A minibinder against S-ribosylhomocysteine lyase

The starting design was a 67-residue minibinder that laid two helices across a helix and neighboring loops of S-ribosylhomocysteine lyase.

Target sequence: MIPSFKVDHTKLKPGLYVSRVDKWGMETATTFDIRVCKPNKDMMSPAVAHTIEHLMADYLRNDSPLSNSVLYFGPMGCLTGFYLILKGTWTSKLIKEMIVEAFKACSLSKTIPGASEVECGNYKLNDLKGAKELCDMFSVYLSTAGPDKLNYPD

Starting binder: GLSRGERRRLRRRLDKIARRYKRQYQRLTAVIQRMIEEGEDEADIDAAIDQVTRVHARHARPRRARP

In silico complex, binder last:
């Protein structure tokens, strides 16, 4: 069974969770579930999710102290969150402040990186205002997160 | 405000500070990753994480003497 399918989404809150840790040879990757919407209750519009993807991917790869570990950042197909894959062994508690800062920085952005027709597969699918509002809301929400928002529910 | 030259000089100084912090964070978290992988005591891992959090908090609110 895929690890994300083992989680009871009716009990899951927005938060920052380790979805899986994969090992092969000498390498390790940690996949984070960055859940920004209440599953089955709320979802991002495609425009908001796509915009946050560009803002966060740019920040995490270029500006964050996590940048050397970032393997992937992208939205979930259900549009309730994002996956972040980091090289190495990480925990939600360890990266929480970096993720809060990332979303805060994105909430203050004035432009969408990589949004031109040449750089993007759907350059018209953007909503900067909606993306910034969600980034700010989630940044505030995660900043005071306790263990129940950093660990999958039992 | 700052002149164009002053803004450029300030930006270079801030970039240098940011790069130094980024390297420090990477070194500190590499230690914590090893502690986790080796199964060290959870309280020791948590204390180390708390130290990294404090280092980040100091960096996130930098205050410098005026140039």
């Amino acid at each position: 069974m895929i690890p994300s399918f083992k989680v009871d989404h009716t009990k899951l809150k927005p938060g920052l969770y380790v979805s899986r840790v994969d090992k092969w040879g000498m390498e390790t990757a940690t996949t984070f579930d960055i859940r920004v919407c209440k599953p089955n209750k709320d979802m991002m519009s495609p425009a908001v999710a796509h915009t946050i993807e560009h803002l966060m991917a740019d920040y995490l790869r270029n500006d964050s102290p996590l940048s050397n570990s970032v393997l992937y950042f992208g939205p979930m197909g259900c549009l309730t969150g994002f996956y972040l894959i980091l090289k190495g062994t990480w925990t939600s508690k360890l990266i929480k402040e970096m993720i809060v800062e990332a979303f805060k920085a994105c909430s203050l952005s004035k432009t969408i990186p990589g949004a031109s027709e040449v750089e993007c597969g759907n350059y018209k699918l953007n909503d900067l205002k909606g993306a910034k509002e969600l980034c700010d809301m989630f940044s505030v929400y995660l900043s005071t997160a306790g263990p129940d928002k950093l660990n999958y529910p039992d | 405000g700052l002149s164009r030259g002053e803004r450029r000089r300030l930006r270079r100084r801030l970039d240098k500070i940011a790069r130094r912090y980024k390297r420090q964070y990477q070194r500190l978290t590499a230690v914590i990753q090893r502690m986790i992988e080796e199964g060290e005591d959870e309280a020791d891992i948590d204390a180390a994480i708390d130290q990294v959090t404090r280092v980040h908090a100091r960096h996130a609110r930098p205050r410098r003497a005026r140039p």

All structures and all gains, losses and ties described here were computed, not measured.

On the binder's first helix, Y21, K22, Y25 and Q26 gathered around the target's P65 loop, while T29, I32, Q33, I36 and E37 covered target T89, W90 and L94. The second helix followed the target helix from K93 to E101, with binder D46 forming a salt bridge to target K93.

The first variant changed Y to V at position 25, Q to N at 26 and A to V at 60. Against the starting design, it won on predicted affinity. Binder V60 reached target E101, and binder H56 gained a hydrogen bond to the target's E97 backbone. These gains may have outweighed the smaller V25 losing target L66 and the shorter N26 losing its hydrogen bonds to target P65 and N68. This became the parent sequence, the base for further substitutions.

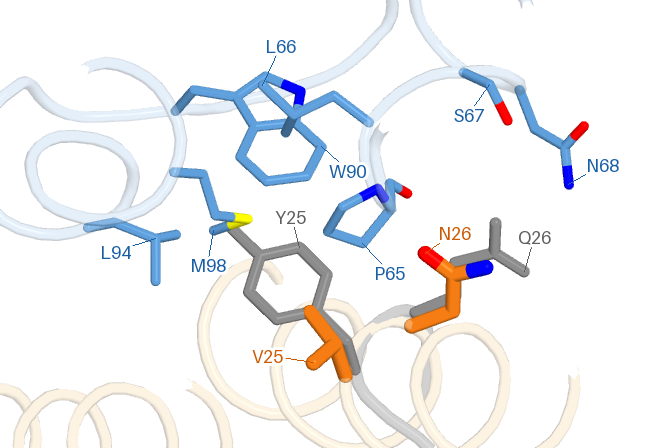
Y to V at 25 and Q to N at 26 near target P65, N68 and M98, with old side chains gray, new ones orange and target residues blue. Each close-up shows one of several predicted models, with close polar atoms joined by dashes; the description keeps to bonds found in a majority of the models.

Grafting Y to E at position 21, K to E at 22, E to P at 37 and T to I at 53 onto the parent sequence greatly loosened its predicted grip. No reliable complex emerged. Binder Y21 and K22 had rested on target P65, with K22 also touching target D63, which glutamates might repel. Proline would also remove binder E37's hydrogen bond to target T89 and could distort the helix.

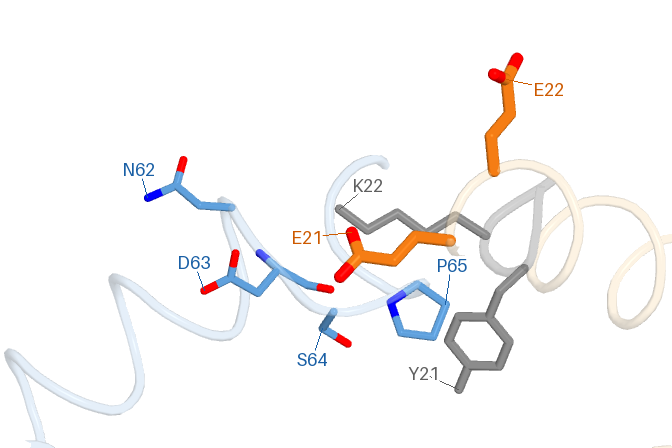
K to E at 22 and Y to E at 21, overlaid on the parent pose near target D63 and P65.

Bearing T to L at position 29 and H to F at 56, the binder was predicted to bind far less strongly and could not be placed with confidence. Binder T29 had touched target W90 and L94. Phenylalanine could not keep binder H56's hydrogen bond to target E97, but the old contacts alone did not explain so large a loss.

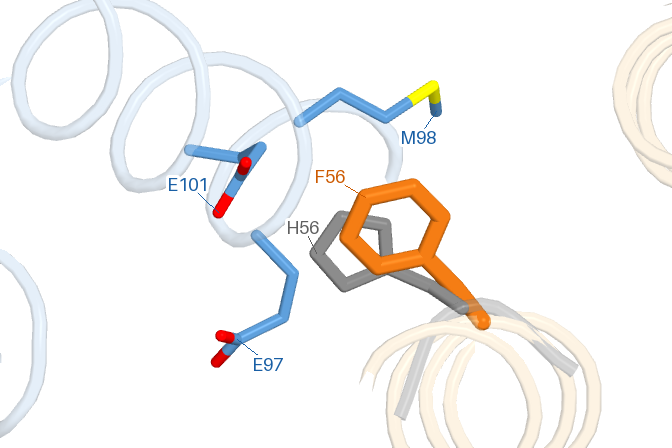
H to F at 56, overlaid on the parent pose near target E97, M98 and E101.

A variant with Y to W at position 21, T to L at 29, T to R at 53 and V to K at 60 lost heavily to the parent sequence on predicted affinity. Its binding mode was unresolved. Every substitution added bulk, facing target P65, W90, E97 and E101 respectively, so crowding may have outweighed any attraction between the new positive charges and the target's glutamates.

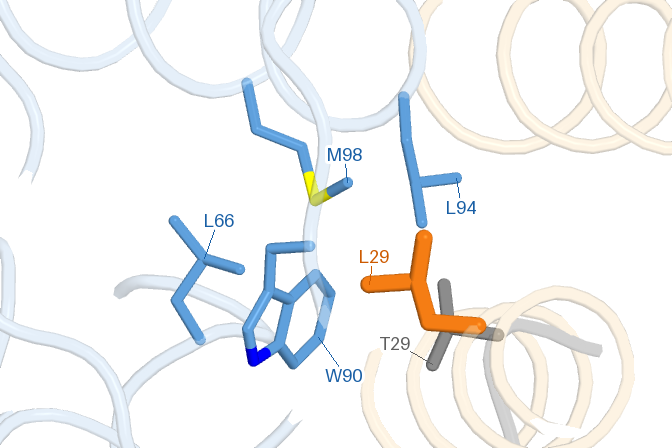
T to L at 29, overlaid on the parent pose near target W90, L94 and M98.

Introducing Q to Y at position 33 and V to K at 60 sharply weakened the modelled grip, leaving no dependable structure. Binder Q33 had hydrogen-bonded to the target's T89 backbone, and binder V60 had leaned on target E101. Lysine at 60 had now featured in two large losses, though never alone.

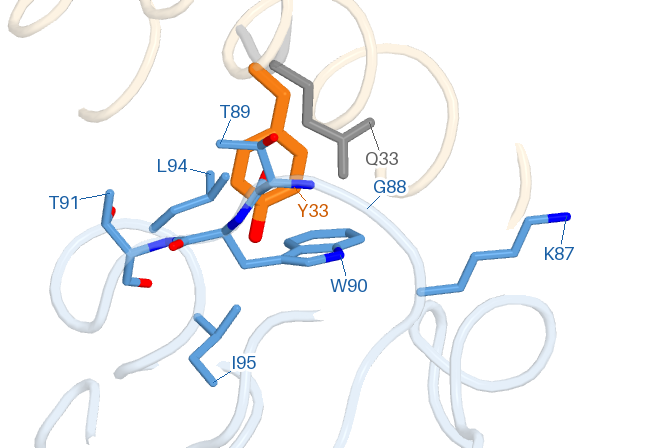
Q to Y at 33, overlaid on the parent pose near target T89 and W90.

With V to Y at position 25, Q to R at 33 and H to F at 56, the binder was expected to bind much less strongly. Its placement was uncertain. Binder V25 had touched target P65 and M98, and binder H56 the nearby target residues E97 and E101, so two larger rings may have competed for space.

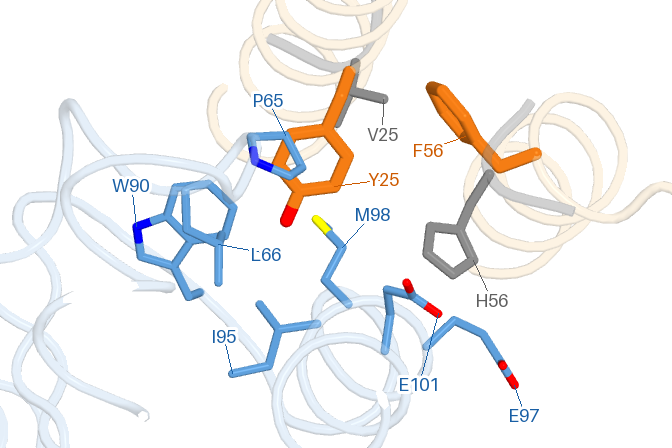
H to F at 56 and V to Y at 25, overlaid on the parent pose near target P65, M98 and E101.

The next variant combined N to Q at position 26, T to L at 29, H to F at 56 and H to Y at 59. It beat the parent sequence on predicted affinity and replaced it. Binder L29 reached target M98 as well as W90 and L94, while binder F56 spread across target P65, E97, M98 and E101, covering nonpolar surface. Binder Q26 and Y59 hydrogen-bonded to the target backbone at P65 and D63 respectively, and binder R63 formed a salt bridge with target D63. Some packing by binder Y21, V25 and I36 was lost.

Binder L29 and F56 had fared badly as a pair on the same parent, so Q26, Y59 or both made the difference, perhaps by anchoring the binder to the target loop.

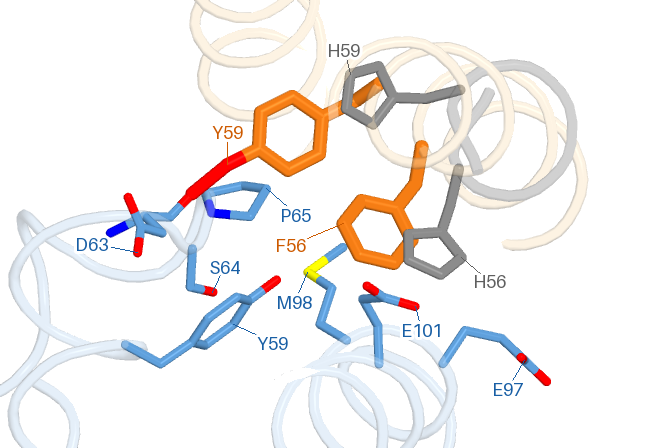
H to F at 56 and H to Y at 59 near target D63, P65, M98 and E101.

Grafting V to I at position 25, Q to V at 33 and F to W at 56 onto the new parent sequence greatly loosened its predicted grip. No convincing arrangement was found. Tryptophan may have been too large for the space between target P65 and M98, and valine could not replace binder Q33's hydrogen bond to target T89.

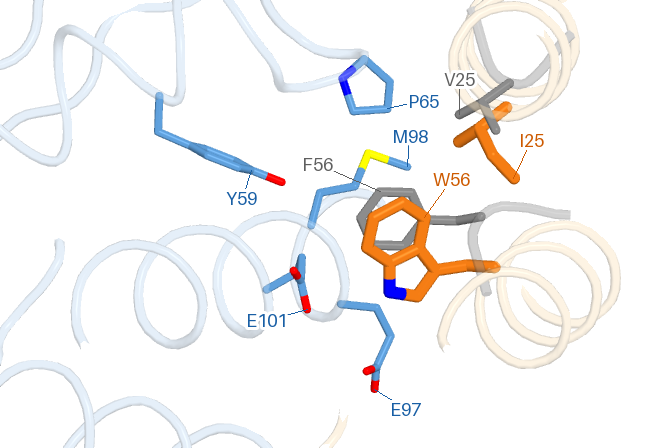
F to W at 56 and V to I at 25, overlaid on the parent pose near target P65 and M98.

Bearing V to F at position 25 and Q to L at 33, the binder bound far less strongly in the prediction, with no settled orientation. A ring at binder 25 may again have crowded binder F56 beside target P65, while leucine offered nothing polar to the target's T89 loop.

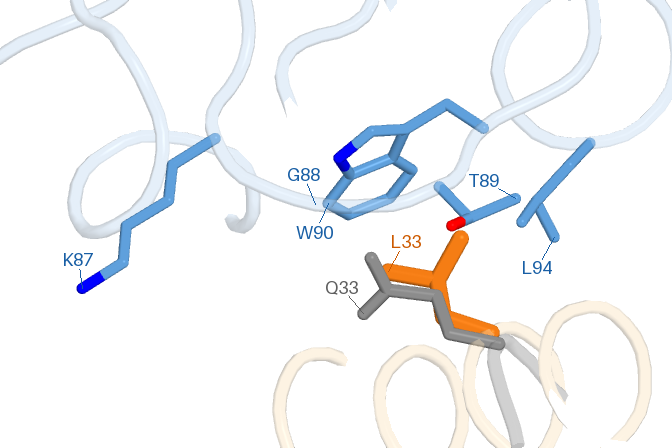
Q to L at 33, overlaid on the parent pose near target T89 and W90.

Against the parent sequence, the variant with T to N at position 53 and R to L at 63 won on predicted affinity, and both substitutions were carried forward. Binder N53 lay against target E97 as threonine had, while binder L63 gave up the salt bridge and only grazed target D63. These contacts did not explain the gain.

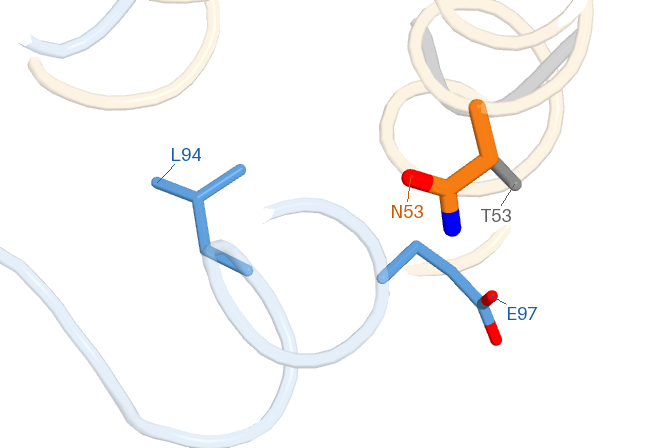
T to N at 53 near target L94 and E97.

Adding Q to H at position 24, A to R at 47 and V to F at 52 loosened the modelled grip. Binder F52 gained packing against target M98 and binder K22 a hydrogen bond to target S67, while positions 24 and 47 stayed off the interface. The contacts gave no clear reason for the loss.

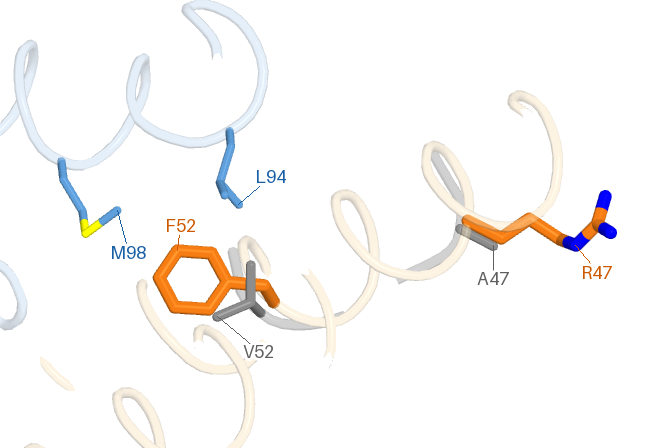
V to F at 52 and A to R at 47, with target L94 and M98.

With E to R at position 37, N to D at 53 and R to I at 66, the binder was predicted to bind much less strongly. Binder R37 lacked glutamate's hydrogen bond to target T89, binder I66 lost touch with target D63, and binder Y59 let go of target D63 and P65. Binder D53 sat against target E97, where like charges probably repelled.

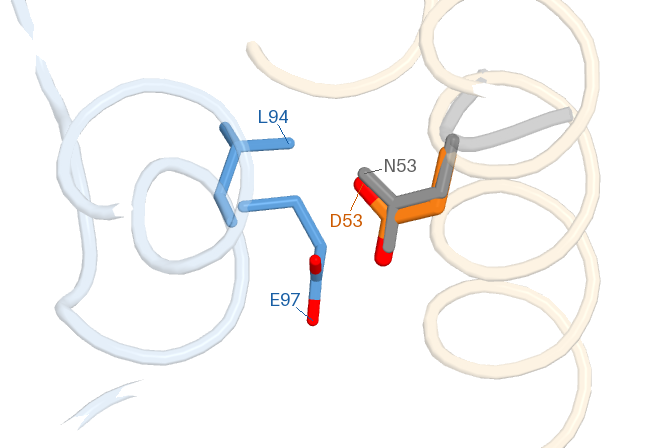
N to D at 53 near target L94 and E97.

The variant with K to Q at position 22, Q to E at 26, L to K at 29 and I to L at 36 lost badly on computed affinity and had no trustworthy placement. Lysine would bring charge onto the target's nonpolar W90, L94 and M98, and glutamate could not donate binder Q26's hydrogen bond to the target's P65 backbone. Either could have contributed.

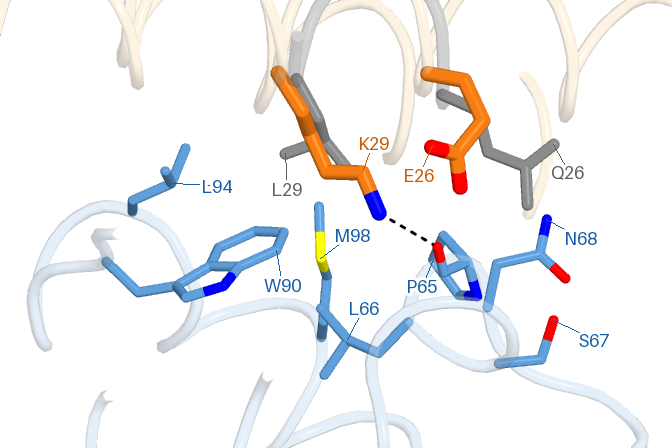
L to K at 29 and Q to E at 26 near target P65, W90, L94 and M98.

Grafting on V to L at position 25, L to Q at 28, Q to R at 33 and N to D at 53 greatly weakened the predicted grip, leaving the complex ill defined. Aspartate beside target E97 was again a suspect. Binder L28 had no lasting target contact, but may have supported the binder's fold.

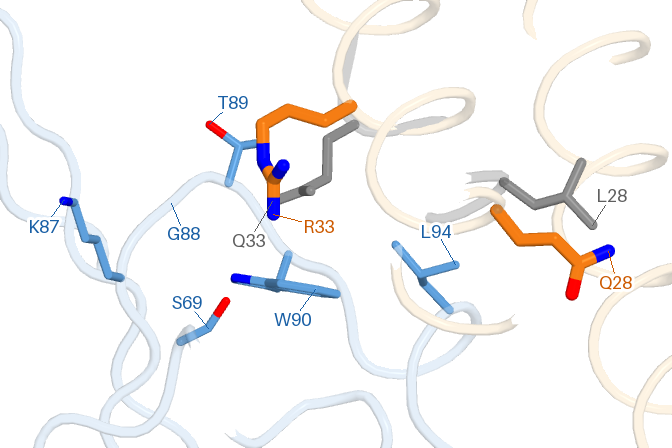
Q to R at 33 and L to Q at 28, overlaid on the parent pose near target T89 and W90.

Bearing V to L at position 25, Q to R at 33, P to V at 62 and L to K at 63, the binder was predicted to bind more strongly and became the parent sequence. Binder K63 restored the salt bridge to target D63, binder L25 stayed on target P65, and binder R33 lay across target T89 and W90 without glutamine's hydrogen bond. Binder K22 and Q26 picked up target S67 and N68 respectively. Binder V62 made no steady contact, though removing proline may have stabilized the helix. Evidently L25 and R33 were tolerated in this company.

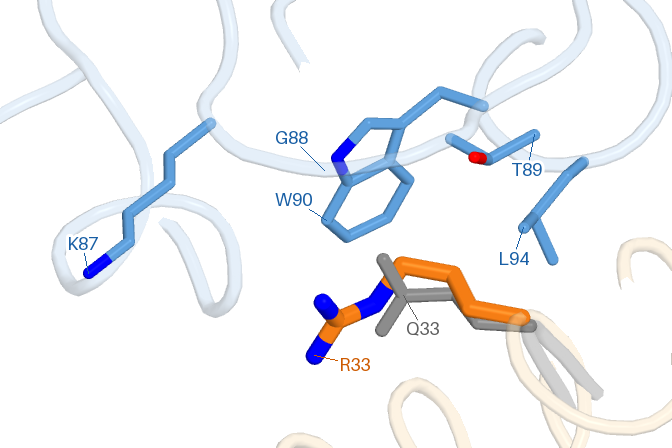
Q to R at 33 near target T89 and W90.

Against that parent sequence, the variant with L to V at position 29 and E to D at 42 roughly tied on predicted affinity and was not kept. Binder V29 held target W90 and L94 but lost M98, suggesting that contact was dispensable. Binder R33 traded packing against target T89 for a backbone hydrogen bond, and position 42 remained outside the interface.

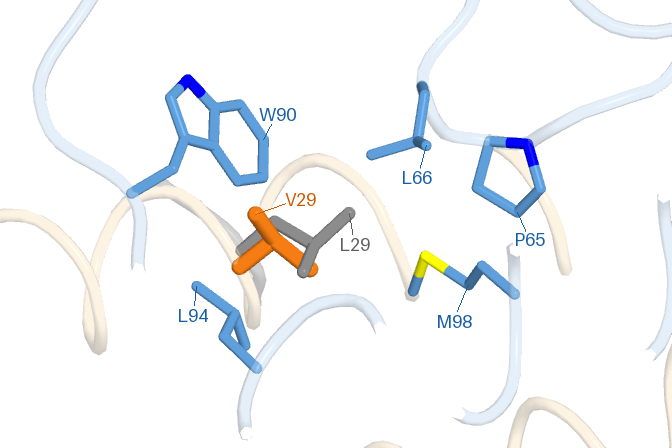
L to V at 29 near target W90, L94 and M98.

Introducing Q to R at position 26, I to R at 36, D to E at 46 and N to H at 53 sharply loosened the modelled grip. Binder R26 bonded to target S67 instead of the P65 backbone, perhaps displacing binder K22, which lost its S67 bond. On the binder, R36 reached target T91, E46 kept the bridge to target K93 and H53 stayed on target E97, but I49 and K63 lost some packing.

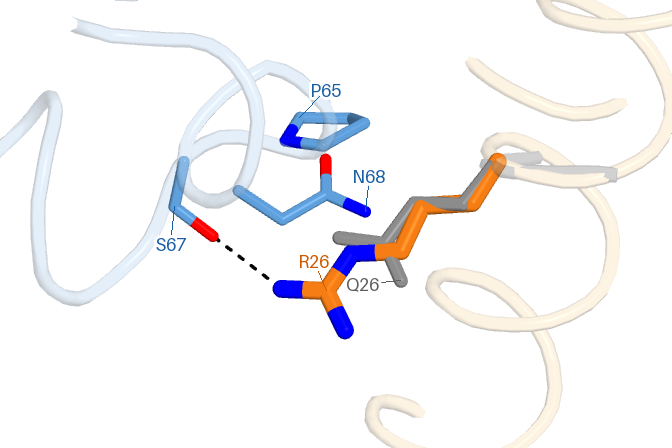
Q to R at 26 near target P65, S67 and N68.

With I to K at position 32 and Y to F at 59, the binder was expected to bind far less strongly and could not be reliably positioned. Lysine put a charge where binder I32 had met target L94, and phenylalanine lacked the hydroxyl that had bonded to the target's D63 backbone. Either might have caused the loss.

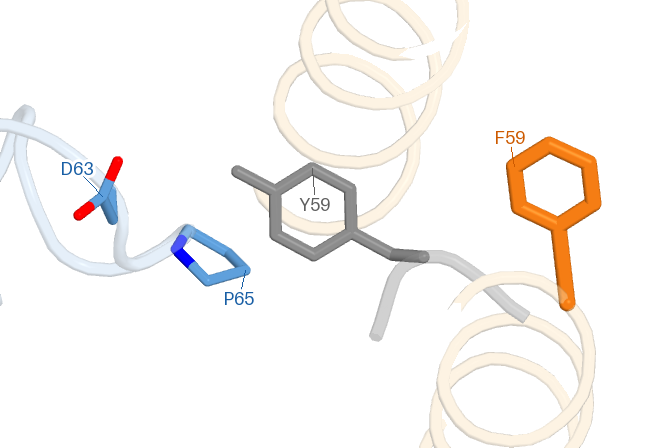
Y to F at 59, overlaid on the parent pose near target D63 and P65.

The best design overall was the variant that introduced L25, R33, V62 and K63 together, inheriting L29, N53, F56, Y59 and V60 and the restored Q26. Its complex was confidently modelled, and its predicted binding was far better than the starting design's.

Final binder: GLSRGERRRLRRRLDKIARRYKRQLQRLLAVIRRMIEEGEDEADIDAAIDQVNRVFARYVRVKRARP

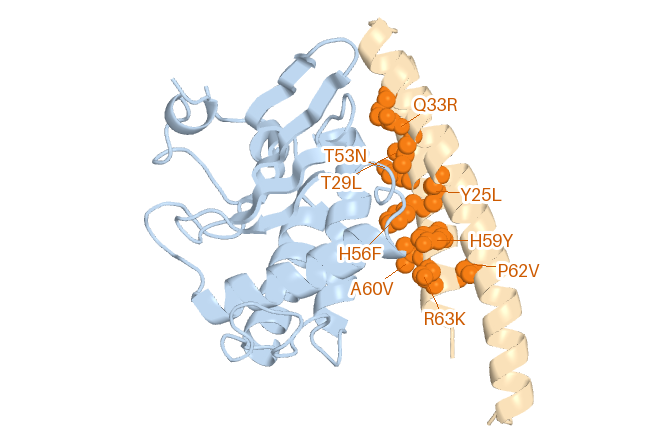
The final complex, with the target pale blue, the binder pale orange and side chains that differ from the start as orange spheres.

The predictions favored a nonpolar center over target P65, W90, L94 and M98: aliphatic side chains at binder positions 25, 29, 32 and 49, and phenylalanine at 56, accompanied by the binder's hydrogen-bond donors Q26 and Y59 facing the target loop's backbone. Around it, they favored binder K22 by target N62 and S67, glutamine or arginine at 33 and E37 by target T89, a small neutral residue at 53, and V60 by target E101. Binder D46, K63 and R64 paired with target K93, D63 and E101 respectively, although the bridge at 63 was not essential.

They disfavored charge at binder 26, 29 or 32, acids at 21, 22 or 53, lysine at 60, tryptophan at 56, a ring at 25 alongside F56, and loss of the hydroxyl at 59. Each of these cautions was inferred from substitutions made in combination.